# Fitting a minibinder to a DUF1330 domain-containing protein

The site on this betaproteobacterial DUF1330 domain-containing protein is chemically mixed. A helical surface presents charged side chains, small serines and aliphatic carbon, with hydrophobic strand residues alongside. A binder must cover that surface while replacing the water it strips from the polar groups.

Target: MGICIMNGLEISAEQIEQLRLLPDSGPVIMANFCKYRELSADGAGTGRDAYRRYSSCVISLLKERGGNILWAGNAEAVALGLPEDGDWDFIVLVQYPNRAAFIDMMTSPEYEECNVHRLNGLERHTIIAVEEQFSRFN

Starting binder, 89 residues: MKNYELAKLFIKIVNELAEEKGMPETKALKDYSDVIIIDLYDQPKEYQEKYGLTAEEVKELREVVKKASNFIDNLSEEEAKELLKKGEE

Co-folded model of the target and the binder:
């Protein structure tokens, strides 16, 4: 167990099992909510810079598994709700052809190499698995 | 700057990433178009300085790359090579 499990930054065996037990409904959208550290955990720069290295590293891994970024945006303000629930910097929606593709990526040795940058860059990271009902995104 | 010049710049950026990552240019085109869009929003001054762009030209480049990204993932290898060739003309 690493220090990141104590912060909720690493996917747990229980979370993996929960995803595997859900009925197969085809494509899944992983709604990512990211909060950058001010300084990267290794002290080499900003958290945002470290997350940028993570994004650059992981993009090929997700594309190879049929993943695709559907939407991304920087959070500007909490327009409604409890401030602590909306304290995020960046939101990105990533579609995978199924939950197994996401799990395969997250548990791959190649992902471990990218994940160092994610842990360096993010203070908090929550991923919610979402079944899409419809989309009108252009 | 005109859209075709911005499209050529996008291809130049893709080719630079391909060299940096040690991957084929067609793979970089498909893998990194979305990352480039995100970077143009997050690091606009870096692009201004590196490529000699105004802030307005960075905004215009965002739109060029967004339009290209709509179809890049579905390009065949041959189509991707052709797009890369056009960007270097």
């Amino acid at each position: 167990m690493g220090i990141c499990i104590m912060n909720g930054l690493e996917i747990s065996a229980e979370q993996i099992e929960q995803l595997r037990l859900l009925p197969d409904s085809g494509p899944v959208i992983m709604a990512n909510f990211c909060k950058y550290r001010e300084l990267s955990a290794d002290g080499a720069g900003t958290g945002r810079d470290a997350y940028r290295r993570y994004s650059s590293c992981v993009i090929s891994l997700l594309k190879e598994r049929g993943g695709n970024i559907l939407w991304a945006g920087n959070a500007e303000a909490v327009a409604l709700g409890l401030p602590e629930d909306g304290d995020w910097d960046f939101i990105v929606l990533v579609q995978y052809p199924n939950r197994a593709a996401f799990i395969d990526m997250m548990t791959s040795p190649e992902y471990e190499e990218c994940n160092v940058h994610r842990l360096n860059g993010l203070e908090r990271h929550t991923i919610i698995a979402v079944e899409e009902q419809f989309s009108r995104f252009n | 700057m005109k859209n075709y010049e911005l499209a050529k710049l996008f291809i130049k950026i893709v080719n630079e990433l391909a060299e940096e990552k040690g991957m084929p240019e067609t793979k970089a085109l498909k893998d990194y178009s979305d990352v480039i869009i995100i970077d143009l929003y997050d690091q606009p001054k870096e692009y201004q300085e590196k490529y000699g762009l105004t802030a307005e030209e960075v905004k215009e480049l965002r739109e060029v790359v967004k339009k290209a990204s709509n179809f890049i993932d579905n390009l065949s290898e041959e189509e991707a090579k052709e797009l890369l060739k056009k960007g270097e003309e």

All the complexes here are computer models, and the binding outcomes are predicted from them rather than measured. Each mutant is built on and compared with the reference, the best design so far, which begins as the starting binder. Changes always refer to binder residues.

## D31N, D34H and D73H

For D31N, D34H and D73H, predicted binding is much lower. In the reference, D31 on binder helix 2 hydrogen-bonds to target S60 and rests against target K63, which forms salt bridges with the binder's D34 and D73. The mutant removes all this negative charge around the lysine, a plausible cause. It has no reliable modelled pose, so the changes cannot be judged separately.

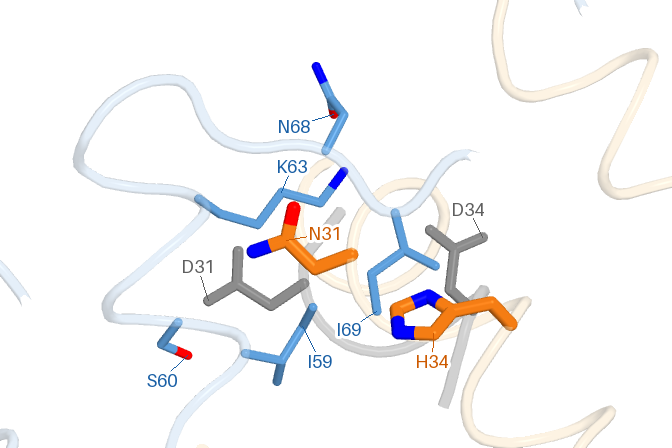
D31N and D34H near target S60, K63 and I69, with old side chains gray, new ones orange and target residues blue. Throughout, dashed lines are the polar contacts of just the one model drawn; only those that persist from model to model count as bonds in the text.

## D31L, Y32F and I38W

With D31L, Y32F and I38W, the computed affinity falls sharply. Leucine cannot keep the hydrogen bond to target S60, and phenylalanine lacks the hydroxyl that Y32 offers the backbone of target S56. Tryptophan may also crowd target A72 and F90, where I38 sits. The placement of this mutant is too uncertain to confirm any of these explanations.

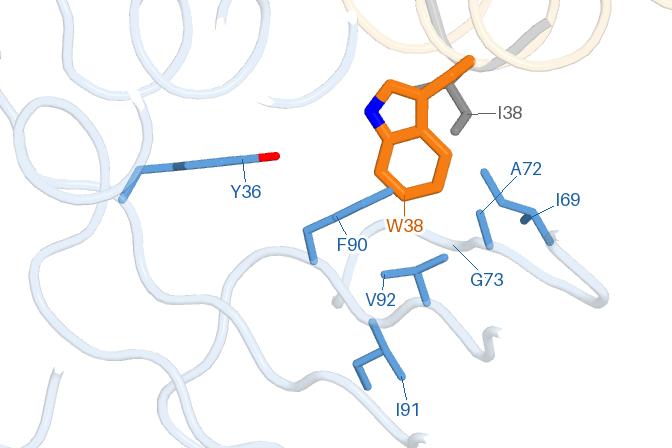
I38W near target I69, A72 and F90, with the mutant laid onto the earlier design's pose.

## K27E and E46M

Carrying K27E and E46M, the binder is predicted to be weaker than the reference. K27, on helix 2, pairs with target E64, and E46, on helix 3, with target R52. Neither replacement keeps a lasting contact, which suggests that charge pairing matters at one or both ends of the site.

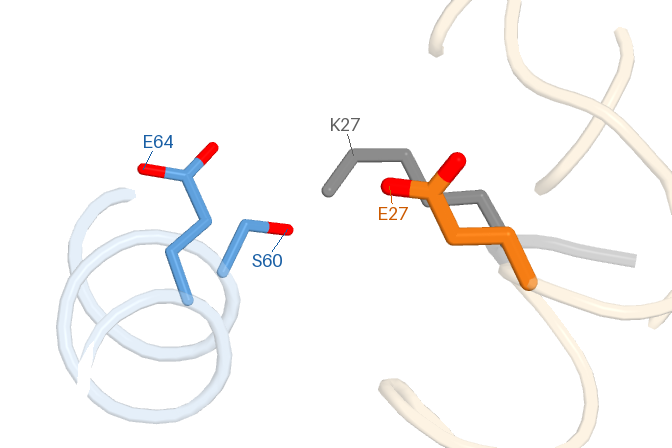
K27E beside target S60 and E64.

## D31L and D39N

Here D31L and D39N are examined. Predicted binding is greatly diminished, and no dependable pose emerges. Leucine again removes the partner of target S60, while neutral asparagine cannot maintain the salt bridge from D39 to target R52. Every mutant so far that replaces D31 fares badly, though none changes it alone.

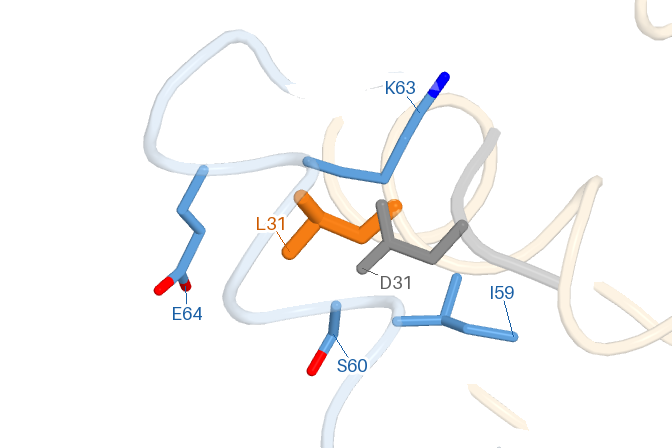
D31L near target I59, S60, K63 and E64.

## D34F, Q43W and D73Y

For D34F, Q43W and D73Y, predicted binding is about steady. The salt bridges to target K63 disappear, but F34 lies against target I69 and A72, and Y73 against target N68. W43, in a binder loop, adds target R48 to the glutamine's contact with target R52, while I38 and D39 lose some packing.

New surface contact may offset the lost charge pairs, so D34 and D73 appear negotiable. The reference stays unchanged.

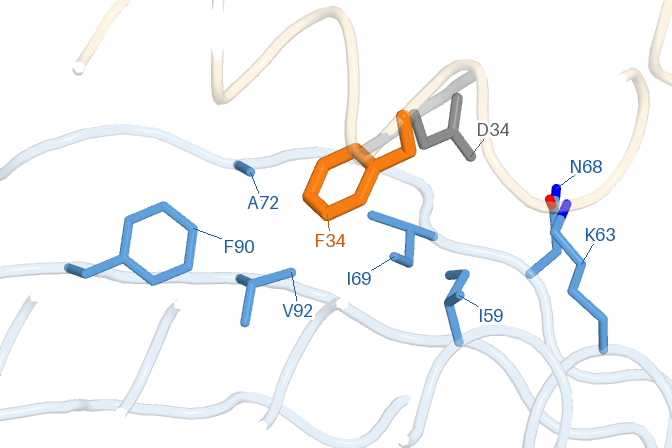
D34F among target K63, I69 and A72.

## M23K and V35W

With M23K and V35W, the predicted affinity rises. V35, in the middle of helix 2, touches only target I59. Tryptophan extends across target R52, S55, S56 and I59 and hydrogen-bonds to S55, suiting a patch that is both greasy and polar. K23, in the preceding loop, only grazes target S60 and E64, much as methionine grazed S60.

W35 is therefore the likelier contributor, although the changes are not separated. Binder D42 loses its hydrogen bond to target N74. This mutant becomes the reference.

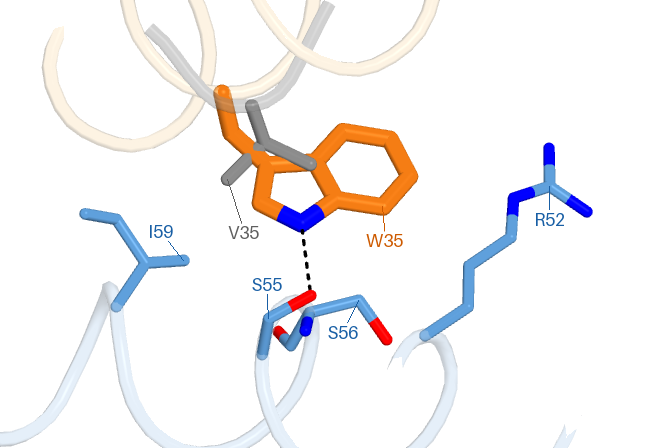
V35W against target R52, S55, S56 and I59.

## I38Y, D42W and E46W

Carrying I38Y, D42W and E46W, the binder is expected to be weaker than the reference. W42 spreads over target R48, Y51, R52, S55 and F90 and bonds to the backbone of R48, but gives up the aspartate's salt bridge to that arginine. W46 abandons target R52, and Y38 loses target F90. Extra aromatic surface apparently does not repay these losses.

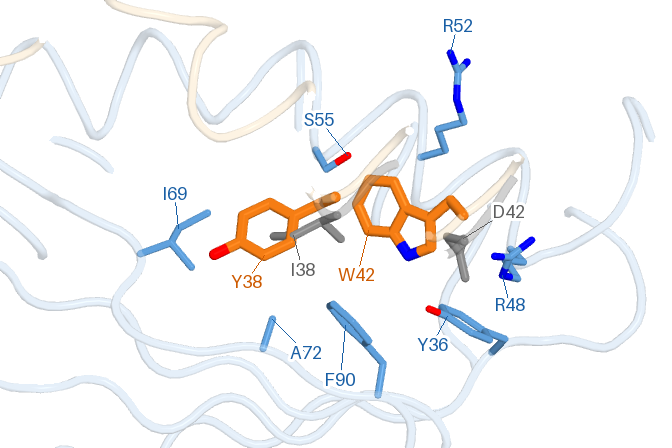
D42W and I38Y near target R48, R52, I69, A72 and F90.

## W35M, Y41W and D42E

Here W35M, Y41W and D42E are examined. Computed binding is severely diminished, leaving no trustworthy pose. Methionine has neither the broad face of W35 nor its hydrogen-bond donor for target S55, making it a natural suspect. However, the other changes add bulk near target N74 and lengthen the acid paired with target R48, and either could contribute.

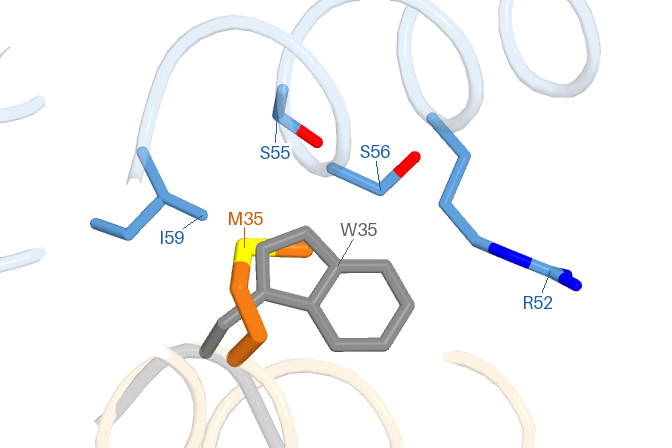
W35M beside target R52, S55, S56 and I59.

## K21W, K23R and A80L

For K21W, K23R and A80L, predicted binding is higher. K21, on helix 1, contacts only target S56. Tryptophan keeps a hydrogen bond there and also lies against target R53, C57, E113 and H117. R23 turns a glancing contact into a hydrogen bond to the backbone of target C57 and packing against target S60. Nearby, binder E20 gains a salt bridge to target R53.

Position 80, on helix 5, has no persistent target contact with either residue, so the gain probably comes from W21 and R23. All these changes enter the reference.

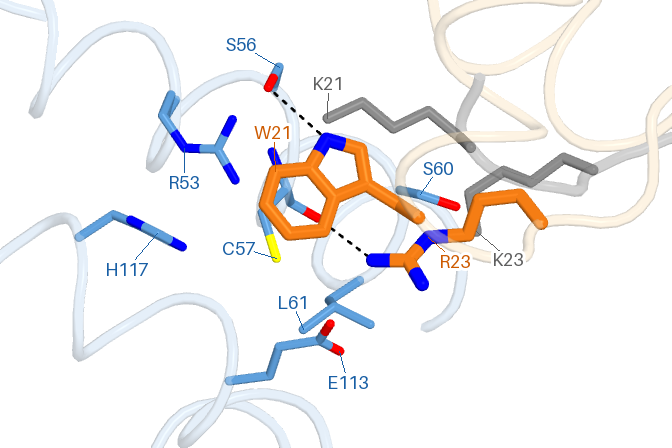
K21W and K23R near target R53, S56, C57, S60, E113 and H117.

## I13K, W21A and K27E

With I13K, W21A and K27E, the modelled affinity falls steeply. Alanine loses everything W21 touches, and E27 lets go of target S60 and E64. K13, on helix 1, brings a positive charge close to target R52, where isoleucine made no lasting contact. The binder's E20 salt bridge and the backbone hydrogen bonds from R23 and Y32 also vanish, suggesting that this whole region loosens.

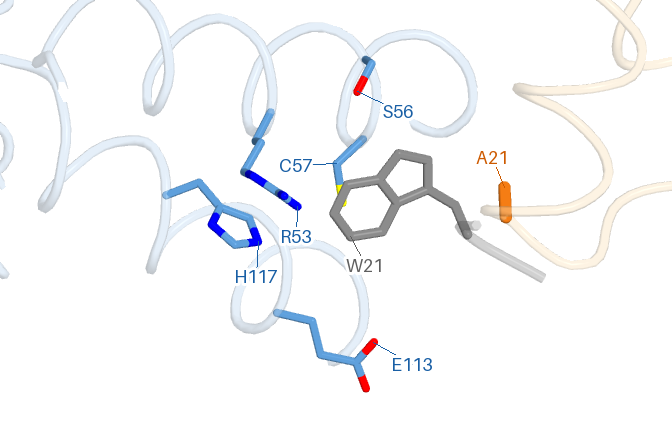
W21A beside target R53, S56, C57, E113 and H117.

## K27E, Y32I and E46D

Carrying K27E, Y32I and E46D, the binder is predicted to be far weaker than the reference. E27 again makes no sustained contact. I32 loses both the tyrosine's hydrogen bond to the backbone of target S56 and its packing on target S56 and I59, and binder W21 loses part of its hold. D46 still pairs with target R52, which points toward the other changes as the cause.

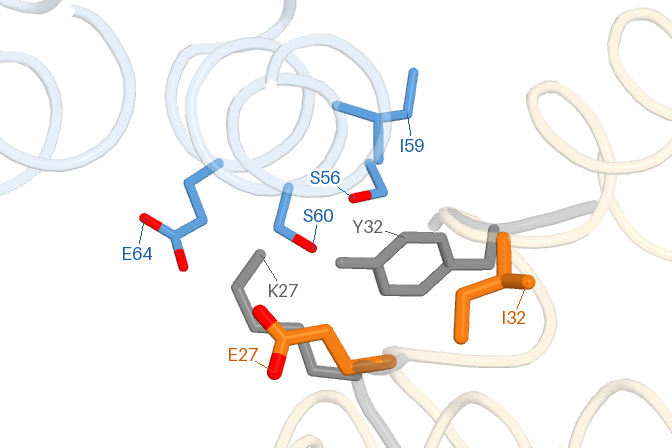
Y32I and K27E near target S56, I59, S60 and E64.

## Y32Q, K67E and K86L

Here Y32Q, K67E and K86L are examined. Predicted binding is enhanced. Glutamine keeps the hydrogen bond to the backbone of target S56 without the tyrosine's packing, so the ring appears dispensable. Positions 67 and 86, on helices 4 and 5, stay clear of the target, and binder K27 loses its backbone hydrogen bond to target S60.

These contacts do not explain the gain. The mutant becomes the reference, with all its changes retained.

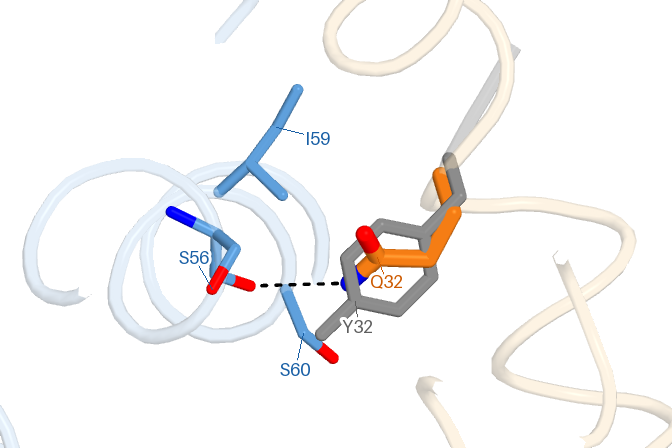
Y32Q beside target S56, I59 and S60.

## W21F, R23I and I38V

For W21F, R23I and I38V, computed binding is much lower. Phenylalanine touches only target S56 and C57 and cannot donate the tryptophan's hydrogen bond, so an aromatic ring alone seems insufficient. I23 loses target C57 and merely brushes target S60, while V38 trades target I69 for F90. The salt bridges from binder E20 and E46 also disappear.

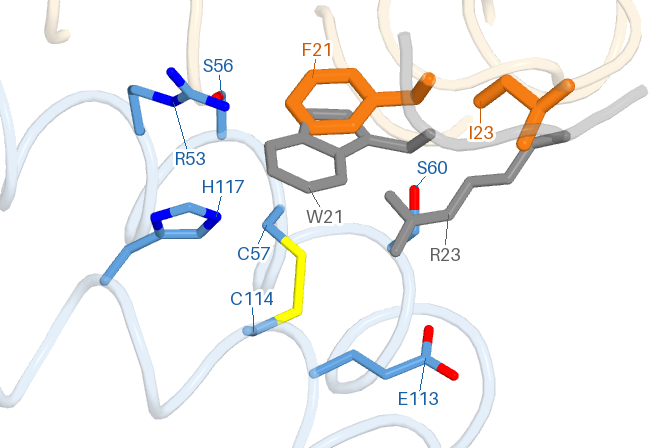
W21F and R23I near target R53, S56, C57, S60, E113 and H117.

## R23G, D34E and E46K

With R23G, D34E and E46K, the predicted affinity drops heavily and the binder shifts on the target. Glycine removes the arginine's contacts with target C57 and S60. K46 reverses the charge that paired with target R52, and binder D39 and Q43 lose their links to that residue too. E34 preserves the salt bridge to target K63, making it the least likely cause.

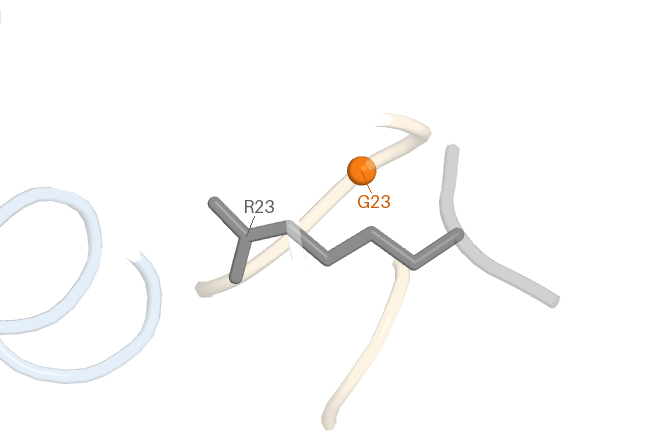
R23G, with the old binder laid onto the new pose and no target residue close enough to draw.

## W21L, Q32F and D34W

Carrying W21L, Q32F and D34W, the binder is expected to be much weaker than the reference. L21 only skims target S56, and binder E20 and R23 lose their polar contacts. F32 packs against target S56 and I59 but forms no backbone hydrogen bond. W34 exchanges the salt bridge to target K63 for contact with target I69. An aromatic at position 34 was tolerated earlier, so positions 21 and 32 are the stronger suspects.

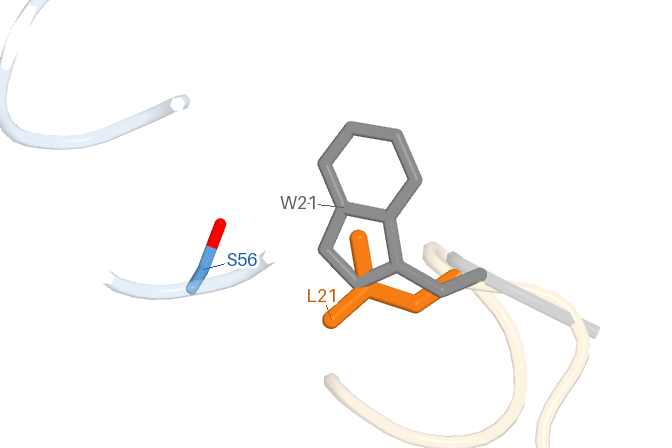
W21L beside target S56, with the old binder laid onto the new pose.

## R23K, Q43D and D73S

Here R23K, Q43D and D73S are examined. Predicted binding is strongly diminished. K23 pairs with target E64 but leaves target C57 and S60, so keeping the charge does not reproduce arginine's contacts. D43 gains a salt bridge to target R52 at the price of approaching the like-charged target D49. Position 73 contacts nothing steadily before or after. The loss at 23, repulsion at 43, or both could be responsible.

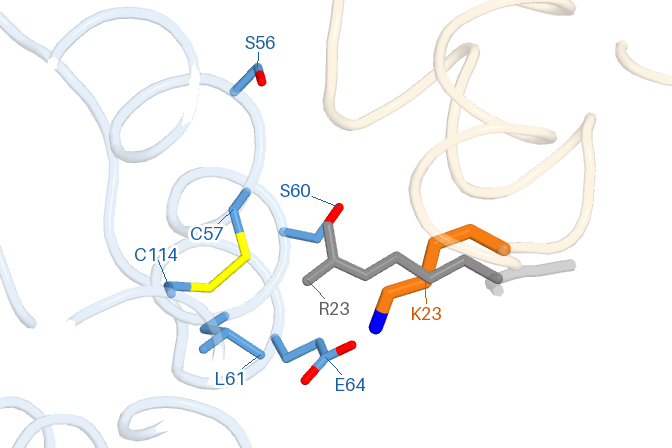
R23K near target S56, C57, S60 and E64.

## What this target wants from a binder

The best design is the mutant that introduces Y32Q, K67E and K86L. Relative to the start it carries K21W, M23R, Y32Q, V35W, K67E, A80L and K86L, and it is predicted to bind far better, with a confidently modelled interface.

Final binder: MKNYELAKLFIKIVNELAEEWGRPETKALKDQSDWIIIDLYDQPKEYQEKYGLTAEEVKELREVVKEASNFIDNLSEEELKELLKLGEE

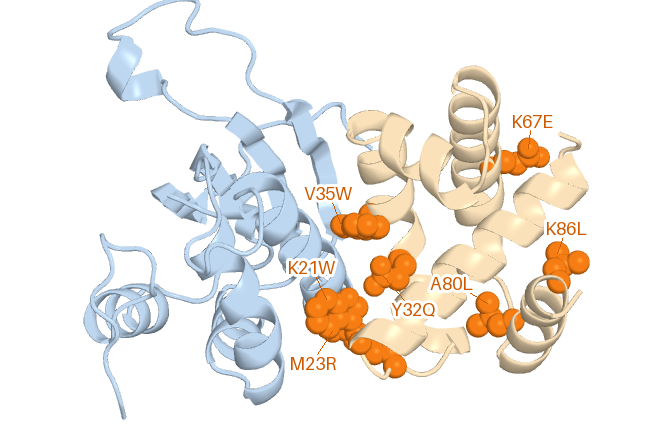
The final complex, with the target pale blue, the binder pale orange and side chains that differ from the start as orange spheres.

The predictions favor tryptophans at binder positions 21 and 35, each combining broad packing with a hydrogen bond to a target serine. They favor arginine at 23 and a donor such as glutamine at 32, reaching the target backbone at C57 and S56 respectively. D31 is best kept for target S60, and I38 for the target's hydrophobic strand.

Around this core, the models prefer complementary charges: binder E20 for target R53, D42 for R48, D39 and E46 for R52, and K27 for E64. Positions 34, 43 and 73 appear more flexible.

Because the changes come in groups, individual roles remain inferences. Still, the predictions argue against shrinking either tryptophan, putting purely hydrophobic residues at 31 or 32, reversing the charge at 27 or 46, or trading the acids that face the target's arginines for aromatic bulk.